# A two-helix minibinder against a NUDIX hydrolase

The target, a NUDIX hydrolase from the TACK group of archaea: MSEFGSLIDSRRIYDGRVIGLRVDRIRLPSGEVFDREVVEHRGAVAMLPLLDDGRLLLIRQYRHPVGKILLEIPAGTLSDGETPEHCARRELVEETGYTADDLEELFSCFLAPGYSSEKIHLFLATRLRKVGGNPEIDEFIRLEPTTLEDAEKMIEKGEILDAKTISAIAYFLLTR

The starting binder: SKEEEIELLEWLIDKAAKNMWEAREAIEAAEDDGEDAEDAERRFETYRRLYRGLDRLLREVKAQ

Predicted starting complex, target first:
């Protein structure tokens, strides 16, 4: 029996378009039994798109769960059987209308592992080329090219609030 | 895991702090030599801004 417990039972409560919800019953080595709520998610990608002129191609996107428009890097959910790289190429085009000649995975991380299986893969996207018609296909997403200096100021002031976006920009600036 | 996210953020904060210290030393060296410190000052500001934003984020993550 592992020190973190053994699975006794697992019950799926909800199976939605984006997430699933299950409850796992766990027995600790002590014999104590408890339930764990788990949000199931296929995983995600995010892309830090660096334009040739040195600006970041950020987006403003309404996020219903927090009721705010956030300034973020483009991101999307993996489809079944899709590799992170393929997903990153597809989602970058869908959300910005740009493709990237170069994608480099920077890091991956779990976004909320206390209750969710969601893992996100972060890519640097360079040598961008516009291939789409209208990037404002959805009224809730708008492109906002942003200088690195402005992004730094926004991170300092709390005007960029999104964790994946802060982490990706900081990682880029601190390691390159 | 939450611990992995905290470890990443702590690593980034530590790196920002070290880079700030190095930039400050470069500013002082340039001033001692009578040279322009503009590049080092710009780097210092970059790292200071990142440090403040990452520190805020880490506190929010730990409070969850």
């Amino acid at each position: 029996m592992s020190e973190f417990g053994s699975l006794i039972d697992s019950r799926r409560i909800y199976d939605g378009r984006v997430i699933g919800l299950r409850v796992d019953r766990i027995r600790l080595p002590s014999g104590e039994v408890f339930d764990r709520e788990v949000v199931e998610h296929r995983g995600a990608v995010a892309m830090l798109p660096l334009l040739d002129d040195g600006r970041l191609l950020l987006i403003r996107q309404y996020r219903h769960p927090v009721g705010k428009i956030l300034l973020e890097i483009p991101a999307g959910t993996l489809s079944d059987g899709e590799t992170p790289e393929h997903c990153a190429r597809r989602e970058l085009v869908e959300e910005t209308g740009y493709t990237a000649d170069d994608l480099e995975e920077l890091f991956s991380c779990f976004l909320a592992p206390g209750y969710s299986s969601e893992k996100i893969h972060l890519f640097l996207a360079t040598r961008l080329r516009k291939v789409g018609g209208n990037p404002e296909i959805d009224e809730f997403i708008r492109l906002e090219p942003t200088t690195l200096e402005d992004a730094e100021k926004m991170i300092e002031k709390g005007e960029i609030l999104d964790a994946k976006t802060i982490s990706a920009i900081a990682y880029f600036l601190l390691t390159r | 895991s939450k611990e992995e996210e905290i470890e990443l953020l702590e690593w980034l904060i530590d790196k920002a702090a070290k880079n700030m210290w190095e930039a400050r030393e470069a500013i002082e060296a340039a001033e001692d030599d009578g040279e322009d410190a503009e590049d080092a000052e710009r780097r210092f500001e970059t790292y200071r801004r990142l440090y403040r934003g990452l520190d805020r984020l880490l506190r929010e993550v730990k409070a969850q």

The site combines a helical surface, running from Glu149 to Thr175 of the target, with a strand and loop spanning Phe107 to Pro113. The binder has 64 residues, so all higher numbers below belong to the target. Every structure and binding effect described here is computed, and none is measured. Each mutant is built on the best design so far, the incumbent, and compared with it.

## The second helix and the acidic patch

The first mutant combines Arg49His and Arg56Tyr. Binder Arg49 forms salt bridges with the target's Glu149, Glu152 and Glu156, while Arg56 hydrogen-bonds to the backbone of Ile155 and Glu156. Introduced together, the swaps are a large setback for predicted binding, and no reliable pose emerges. Both remove a long, positive side chain from beside an acidic surface, a plausible cost that cannot be apportioned between them.

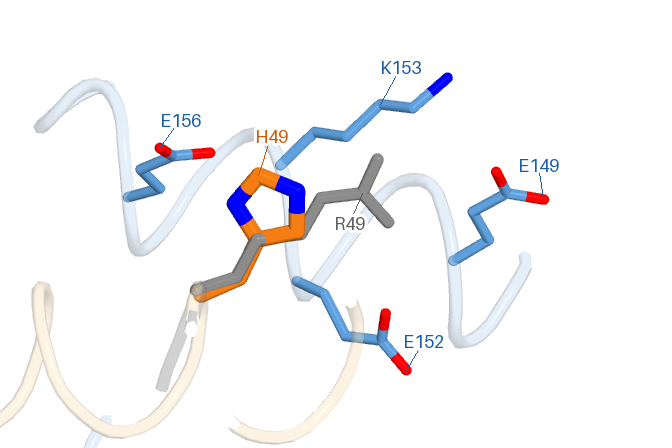
Arg49His, laid onto the earlier pose, with Glu149, Glu152, Lys153 and Glu156; the old side chain is gray, the new one orange and the target's residues blue. These views use one predicted model apiece and draw its polar contacts as dashes; the text goes by what most predictions agree on, which may be fewer bonds.

Glu45Arg reverses the charge of a binder residue with no lasting target contact. The computed result is essentially no change in binding. Arg45 finds no partner either, and nearby Arg48 loses its salt bridge to Glu156. Extra positive charge seems to offer little without a partner in reach.

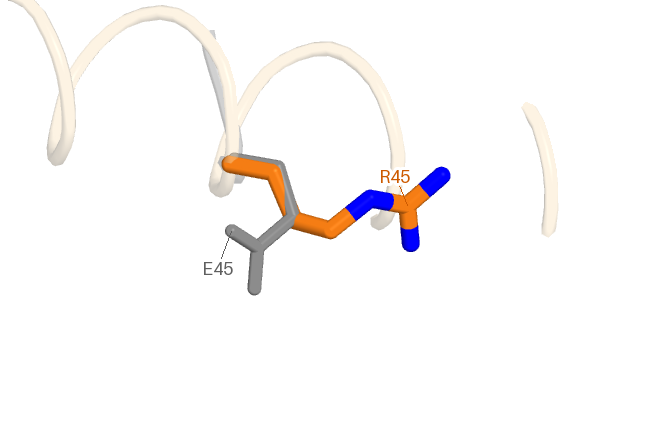
Glu45Arg, with no target residue near enough to draw.

Tyr51Phe removes a hydroxyl from another binder residue that stands clear of the target. The mutant is predicted to bind more loosely than the incumbent. Phe51 also stands clear, so the contacts do not explain the loss.

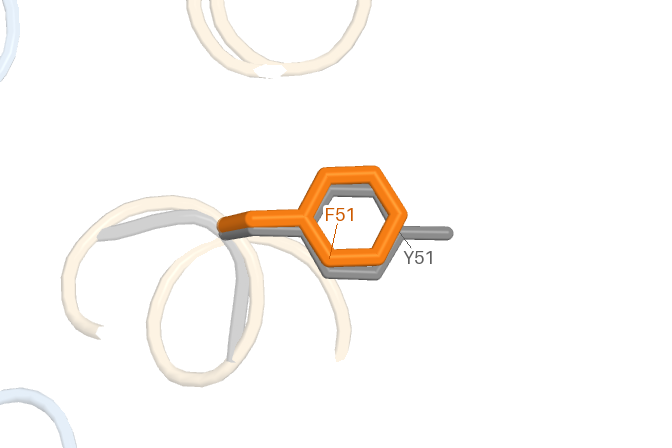
Tyr51Phe, with no target residue near enough to draw.

## The nonpolar face of the second helix

Leu57Glu replaces a leucine that rests against the target's Ala163 and Ile166. The computed call is far worse, with no dependable placement of the binder. Burying a carboxylate against these nonpolar side chains would strip it of water without compensation, which probably accounts for the loss.

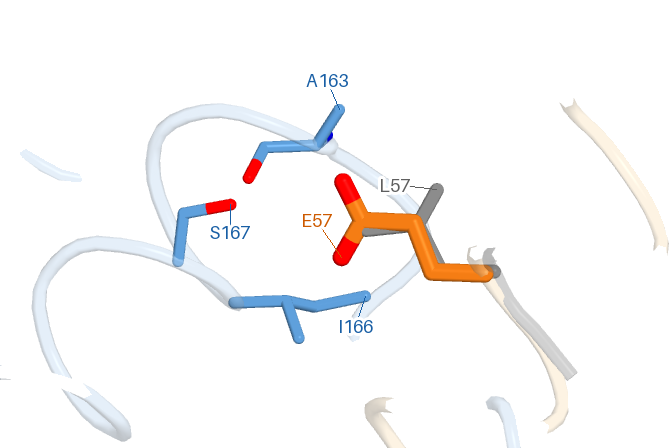
Leu57Glu, laid onto the earlier pose, with Ala163, Ile166 and Ser167.

Leu50Ile reshapes a side chain nestled among the target's Ala170, Leu173 and Leu174. Introduced into this binder, it is a major setback for modelled binding and leaves the pose uncertain. Isoleucine branches closer to the backbone and favors helices less than leucine does, which may matter in the starting sequence.

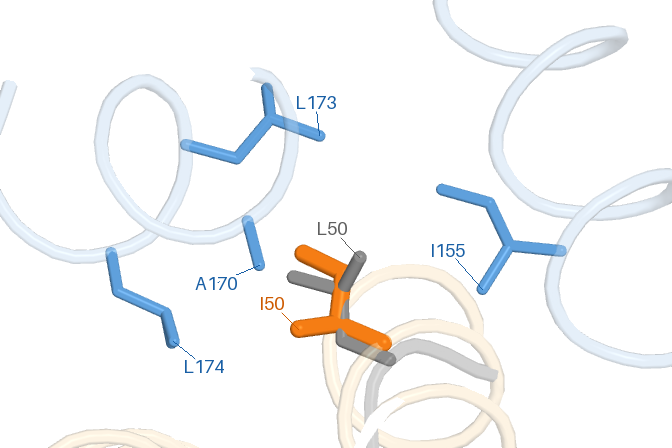
Leu50Ile, laid onto the earlier pose, with Ile155, Ala170, Leu173 and Leu174.

## The binder's N-terminus and the two helical faces

Glu4Pro and Thr46Val come together. Binder Glu4 lies against the target's Phe110, and Thr46 both touches and hydrogen-bonds to Glu152. The prediction is a much better binder, which becomes the incumbent. Pro4 contacts Phe110 and Pro113, and binder Asn19 gains a hydrogen bond to the backbone of Leu174. Val46 still touches Glu152 but cannot hydrogen-bond to it, and the salt bridges from Arg42 to Glu152 and Arg49 to Glu149 disappear. Proline may steady the start of the first helix while offering a nonpolar ring, though the pair cannot be separated here.

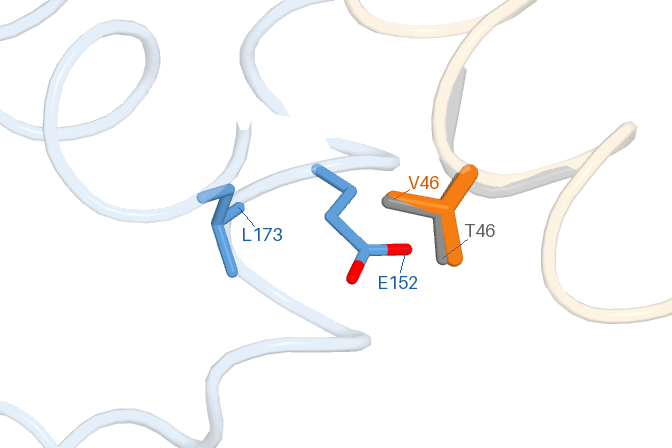
Thr46Val, with Glu152 and Leu173.

The next mutant carries Leu8Phe and Arg56Gln. Binder Leu8 now sits against Phe107 and Cys109, and Arg56 still bonds to the backbone of Ile155 and Glu156. Predicted binding is much looser than the incumbent's, and the model settles on no convincing pose. The ring may crowd the target's strand, or the shorter, neutral glutamine may serve the backbone carbonyls less well.

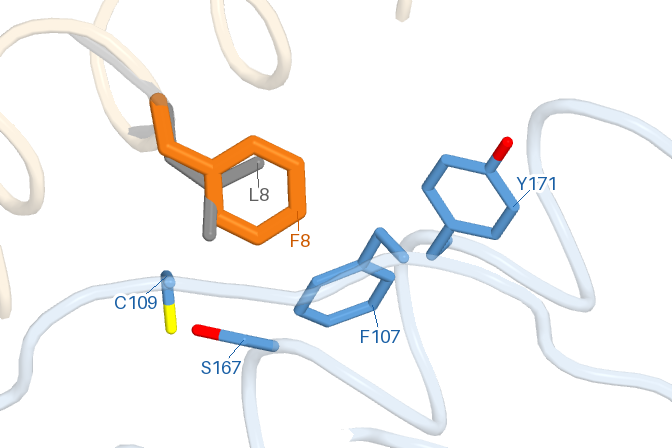
Leu8Phe, laid onto the earlier pose, with Phe107, Cys109, Ser167 and Tyr171.

Glu5Asp shortens a binder side chain that touches Pro113, and Gly53Met enlarges a residue that just grazes Ile155 and Glu156. The computed verdict is far worse, again without a trustworthy pose. Glycine may be what lets the helix approach so closely, although aspartate could also be responsible.

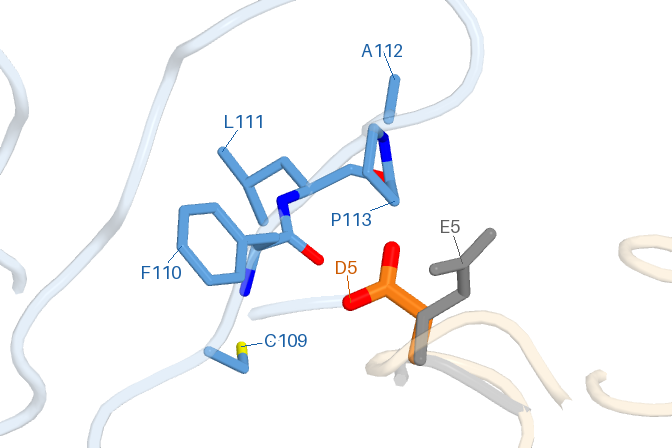
Glu5Asp, laid onto the earlier pose, with the target's Cys109 to Pro113.

Ser1Asn arrives with Val46Thr. Binder Ser1 has no persistent contact in the incumbent, and Val46 leans on Glu152. Together the swaps improve predicted binding, and both are kept. Thr46 recovers its hydrogen bond to Glu152 and Arg49 its salt bridge to Glu149, while Pro4 leaves Pro113. Asn1 shows no stable contact in this model. The restored polar bonds are a plausible reason, though unproven, and the result suggests that the earlier gain owes more to Pro4 than to valine.

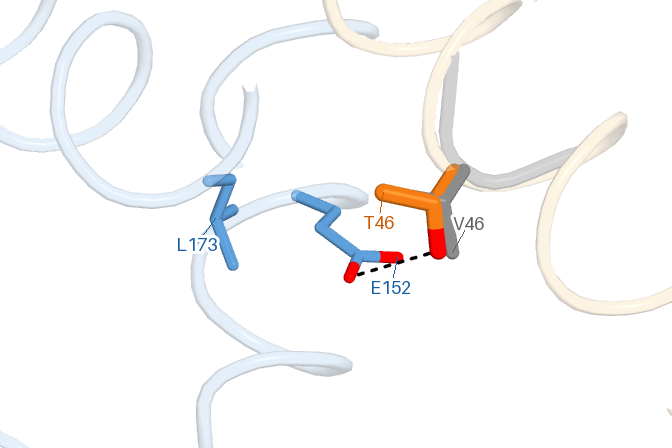
Val46Thr, with Glu152 and Leu173.

## The target's strand edge

Glu5Leu removes the charge from the binder residue touching Pro113. The model gives a better binder, and this mutant takes over as incumbent. Leu5 lies against Leu111, and the backbones of Leu5 and Glu3 both hydrogen-bond to the backbone of Phe110. Binder Leu12 also reaches Ala170. In exchange, Pro4 leaves Phe110, Leu8 leaves Cys109, and Asn19 loses its bond to Leu174. A nonpolar side chain apparently lets the N-terminus settle along the strand, where main-chain groups can pair.

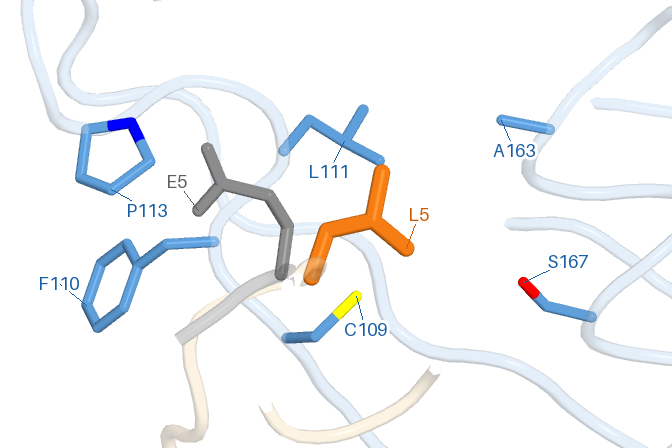
Glu5Leu, with Cys109, Phe110, Leu111, Pro113, Ala163 and Ser167.

Lys2Tyr replaces a binder lysine that touches Phe110 and sits close to the like charge of Lys119. Predicted binding is about indistinguishable from the incumbent's, so Lys2 stays. Tyr2 contacts Ser108, Phe110, Lys119 and His121 and hydrogen-bonds to Lys119, and the Asn19 bond returns. These additions may be worth little at a flexible, exposed chain end.

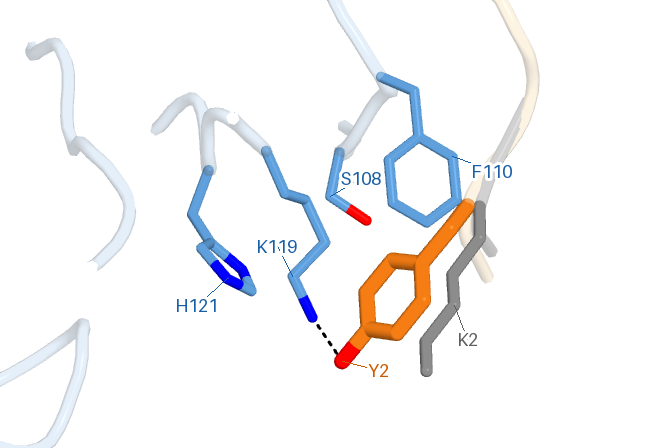
Lys2Tyr, with Ser108, Phe110, Lys119 and His121.

## Around the target's last helix

Leu12Trp is paired with Thr46Lys. Binder Leu12 fits against Ala170, Tyr171 and Leu174, while Thr46 bonds to Glu152. The predicted outcome is far worse. Trp12 reaches Phe107 and Ser167 but loses Ala170; binder Trp11 parts from Tyr171 and Thr175, and Ala16 from Leu174. Lys46 touches Glu152 without forming a salt bridge or hydrogen bond. The indole may wedge the first helix away from the target, though the lost threonine bond could contribute.

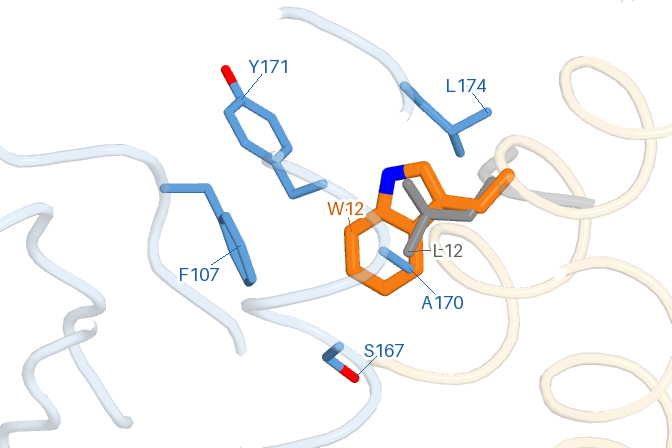
Leu12Trp, with Phe107, Ser167, Ala170, Tyr171 and Leu174.

Leu8Tyr changes the binder leucine resting on Phe107. On its own, it is a large setback for computed binding. Tyr8 adds contacts with Ser167 and Tyr171, and Asn19 regains its bond, but Glu3 and Leu5 lose their backbone pairing with Phe110. The ring seems to push the N-terminus off the strand, consistent with the poor prediction for the mutant containing Phe8.

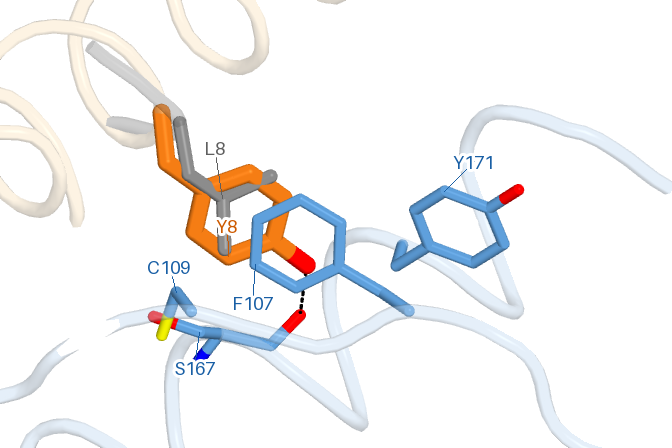
Leu8Tyr, with Phe107, Cys109, Ser167 and Tyr171.

Leu12Val and Leu54Asn alter two binder leucines that meet at Ala170, with Leu12 also touching Tyr171 and Leu174. The prediction is a much worse binder with no well-defined pose. One swap shortens a side chain and the other makes it polar, so either could spoil the nonpolar cover over Ala170.

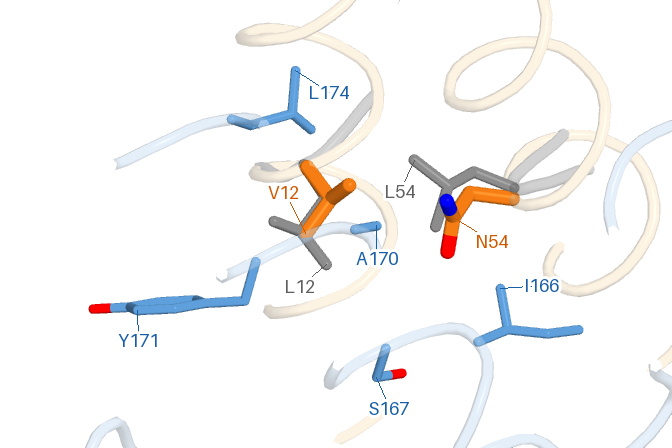
Leu12Val and Leu54Asn, laid onto the earlier pose, with Ile166, Ser167, Ala170, Tyr171 and Leu174.

Thr46His and Leu50Met change the binder's partner for Glu152 and its leucine among Ala170, Leu173 and Leu174. This mutant is expected to bind far more loosely than the incumbent. His46 keeps a hydrogen bond to Glu152 and touches Glu149. Met50 retains Ala170 but trades the two leucines for Glu152, and the distant backbone pairing with Phe110 vanishes. Either swap may shift the whole binder.

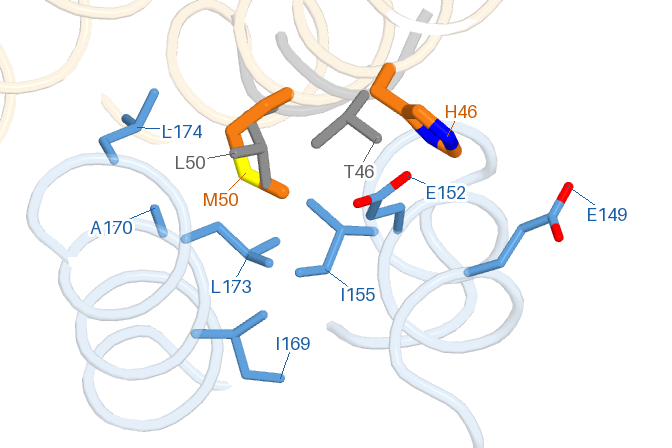
Leu50Met and Thr46His, with Glu149, Glu152, Ile155, Ile169, Ala170, Leu173 and Leu174.

## Main-chain and side-chain contacts

Glu3Ala trims a binder residue whose backbone bonds to that of Phe110. The computed call is no real difference, and Glu3 stays. Ala3 makes the same bond, presumably because it does not depend on the side chain.

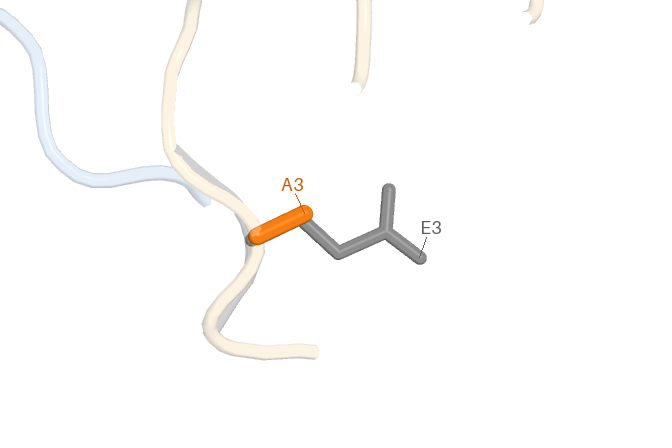
Glu3Ala, with no target residue near enough to draw.

Leu50Ile is now made in the present incumbent, where leucine still meets Ala170, Leu173 and Leu174. Here it is a neutral change for predicted binding and is not retained. Ile50 keeps all those contacts. Isoleucine can evidently fit, so its earlier cost may reflect a less securely anchored starting design.

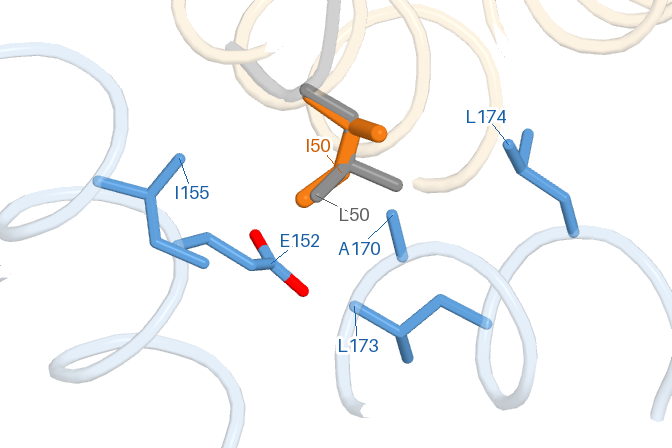
Leu50Ile, with Glu152, Ile155, Ala170, Leu173 and Leu174.

## The interface as a whole

The best design overall carries Ser1Asn, Glu4Pro and Glu5Leu: NKEPLIELLEWLIDKAAKNMWEAREAIEAAEDDGEDAEDAERRFETYRRLYRGLDRLLREVKAQ

It is predicted to bind far better than the start, with a confidently modelled interface in which Asn1 also makes a backbone hydrogen bond to the target's Ser108.

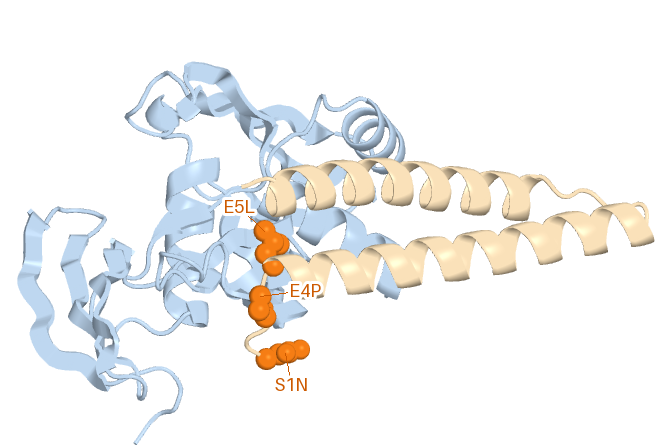
The final complex, with the target pale blue, the binder pale orange and the side chains that differ from the start as orange spheres.

The predictions favor a binder whose N-terminus pairs with the backbone of Phe110, with proline at position 4 and leucine at 5 to meet Leu111. Positions 2 and 3 appear more forgiving. Leucines at 8, 12, 50, 54 and 57 cover the target's Phe107 and its nonpolar surface from Ala163 to Leu174, assisted by Trp11 and Tyr47. Isoleucine serves at 50 only in the improved background. The acidic patch is matched by Thr46 and by arginines at 48, 49 and 52, with Arg56 bonding to the adjacent backbone.

The same predictions argue against an aromatic ring at 8, a negative charge at 57 and removal of the Tyr51 hydroxyl. More tentatively, since the evidence comes from paired swaps, they discourage resizing Leu12, enlarging Thr46 or Gly53, placing methionine at 50 or a polar residue at 54, and replacing Arg49 or Arg56.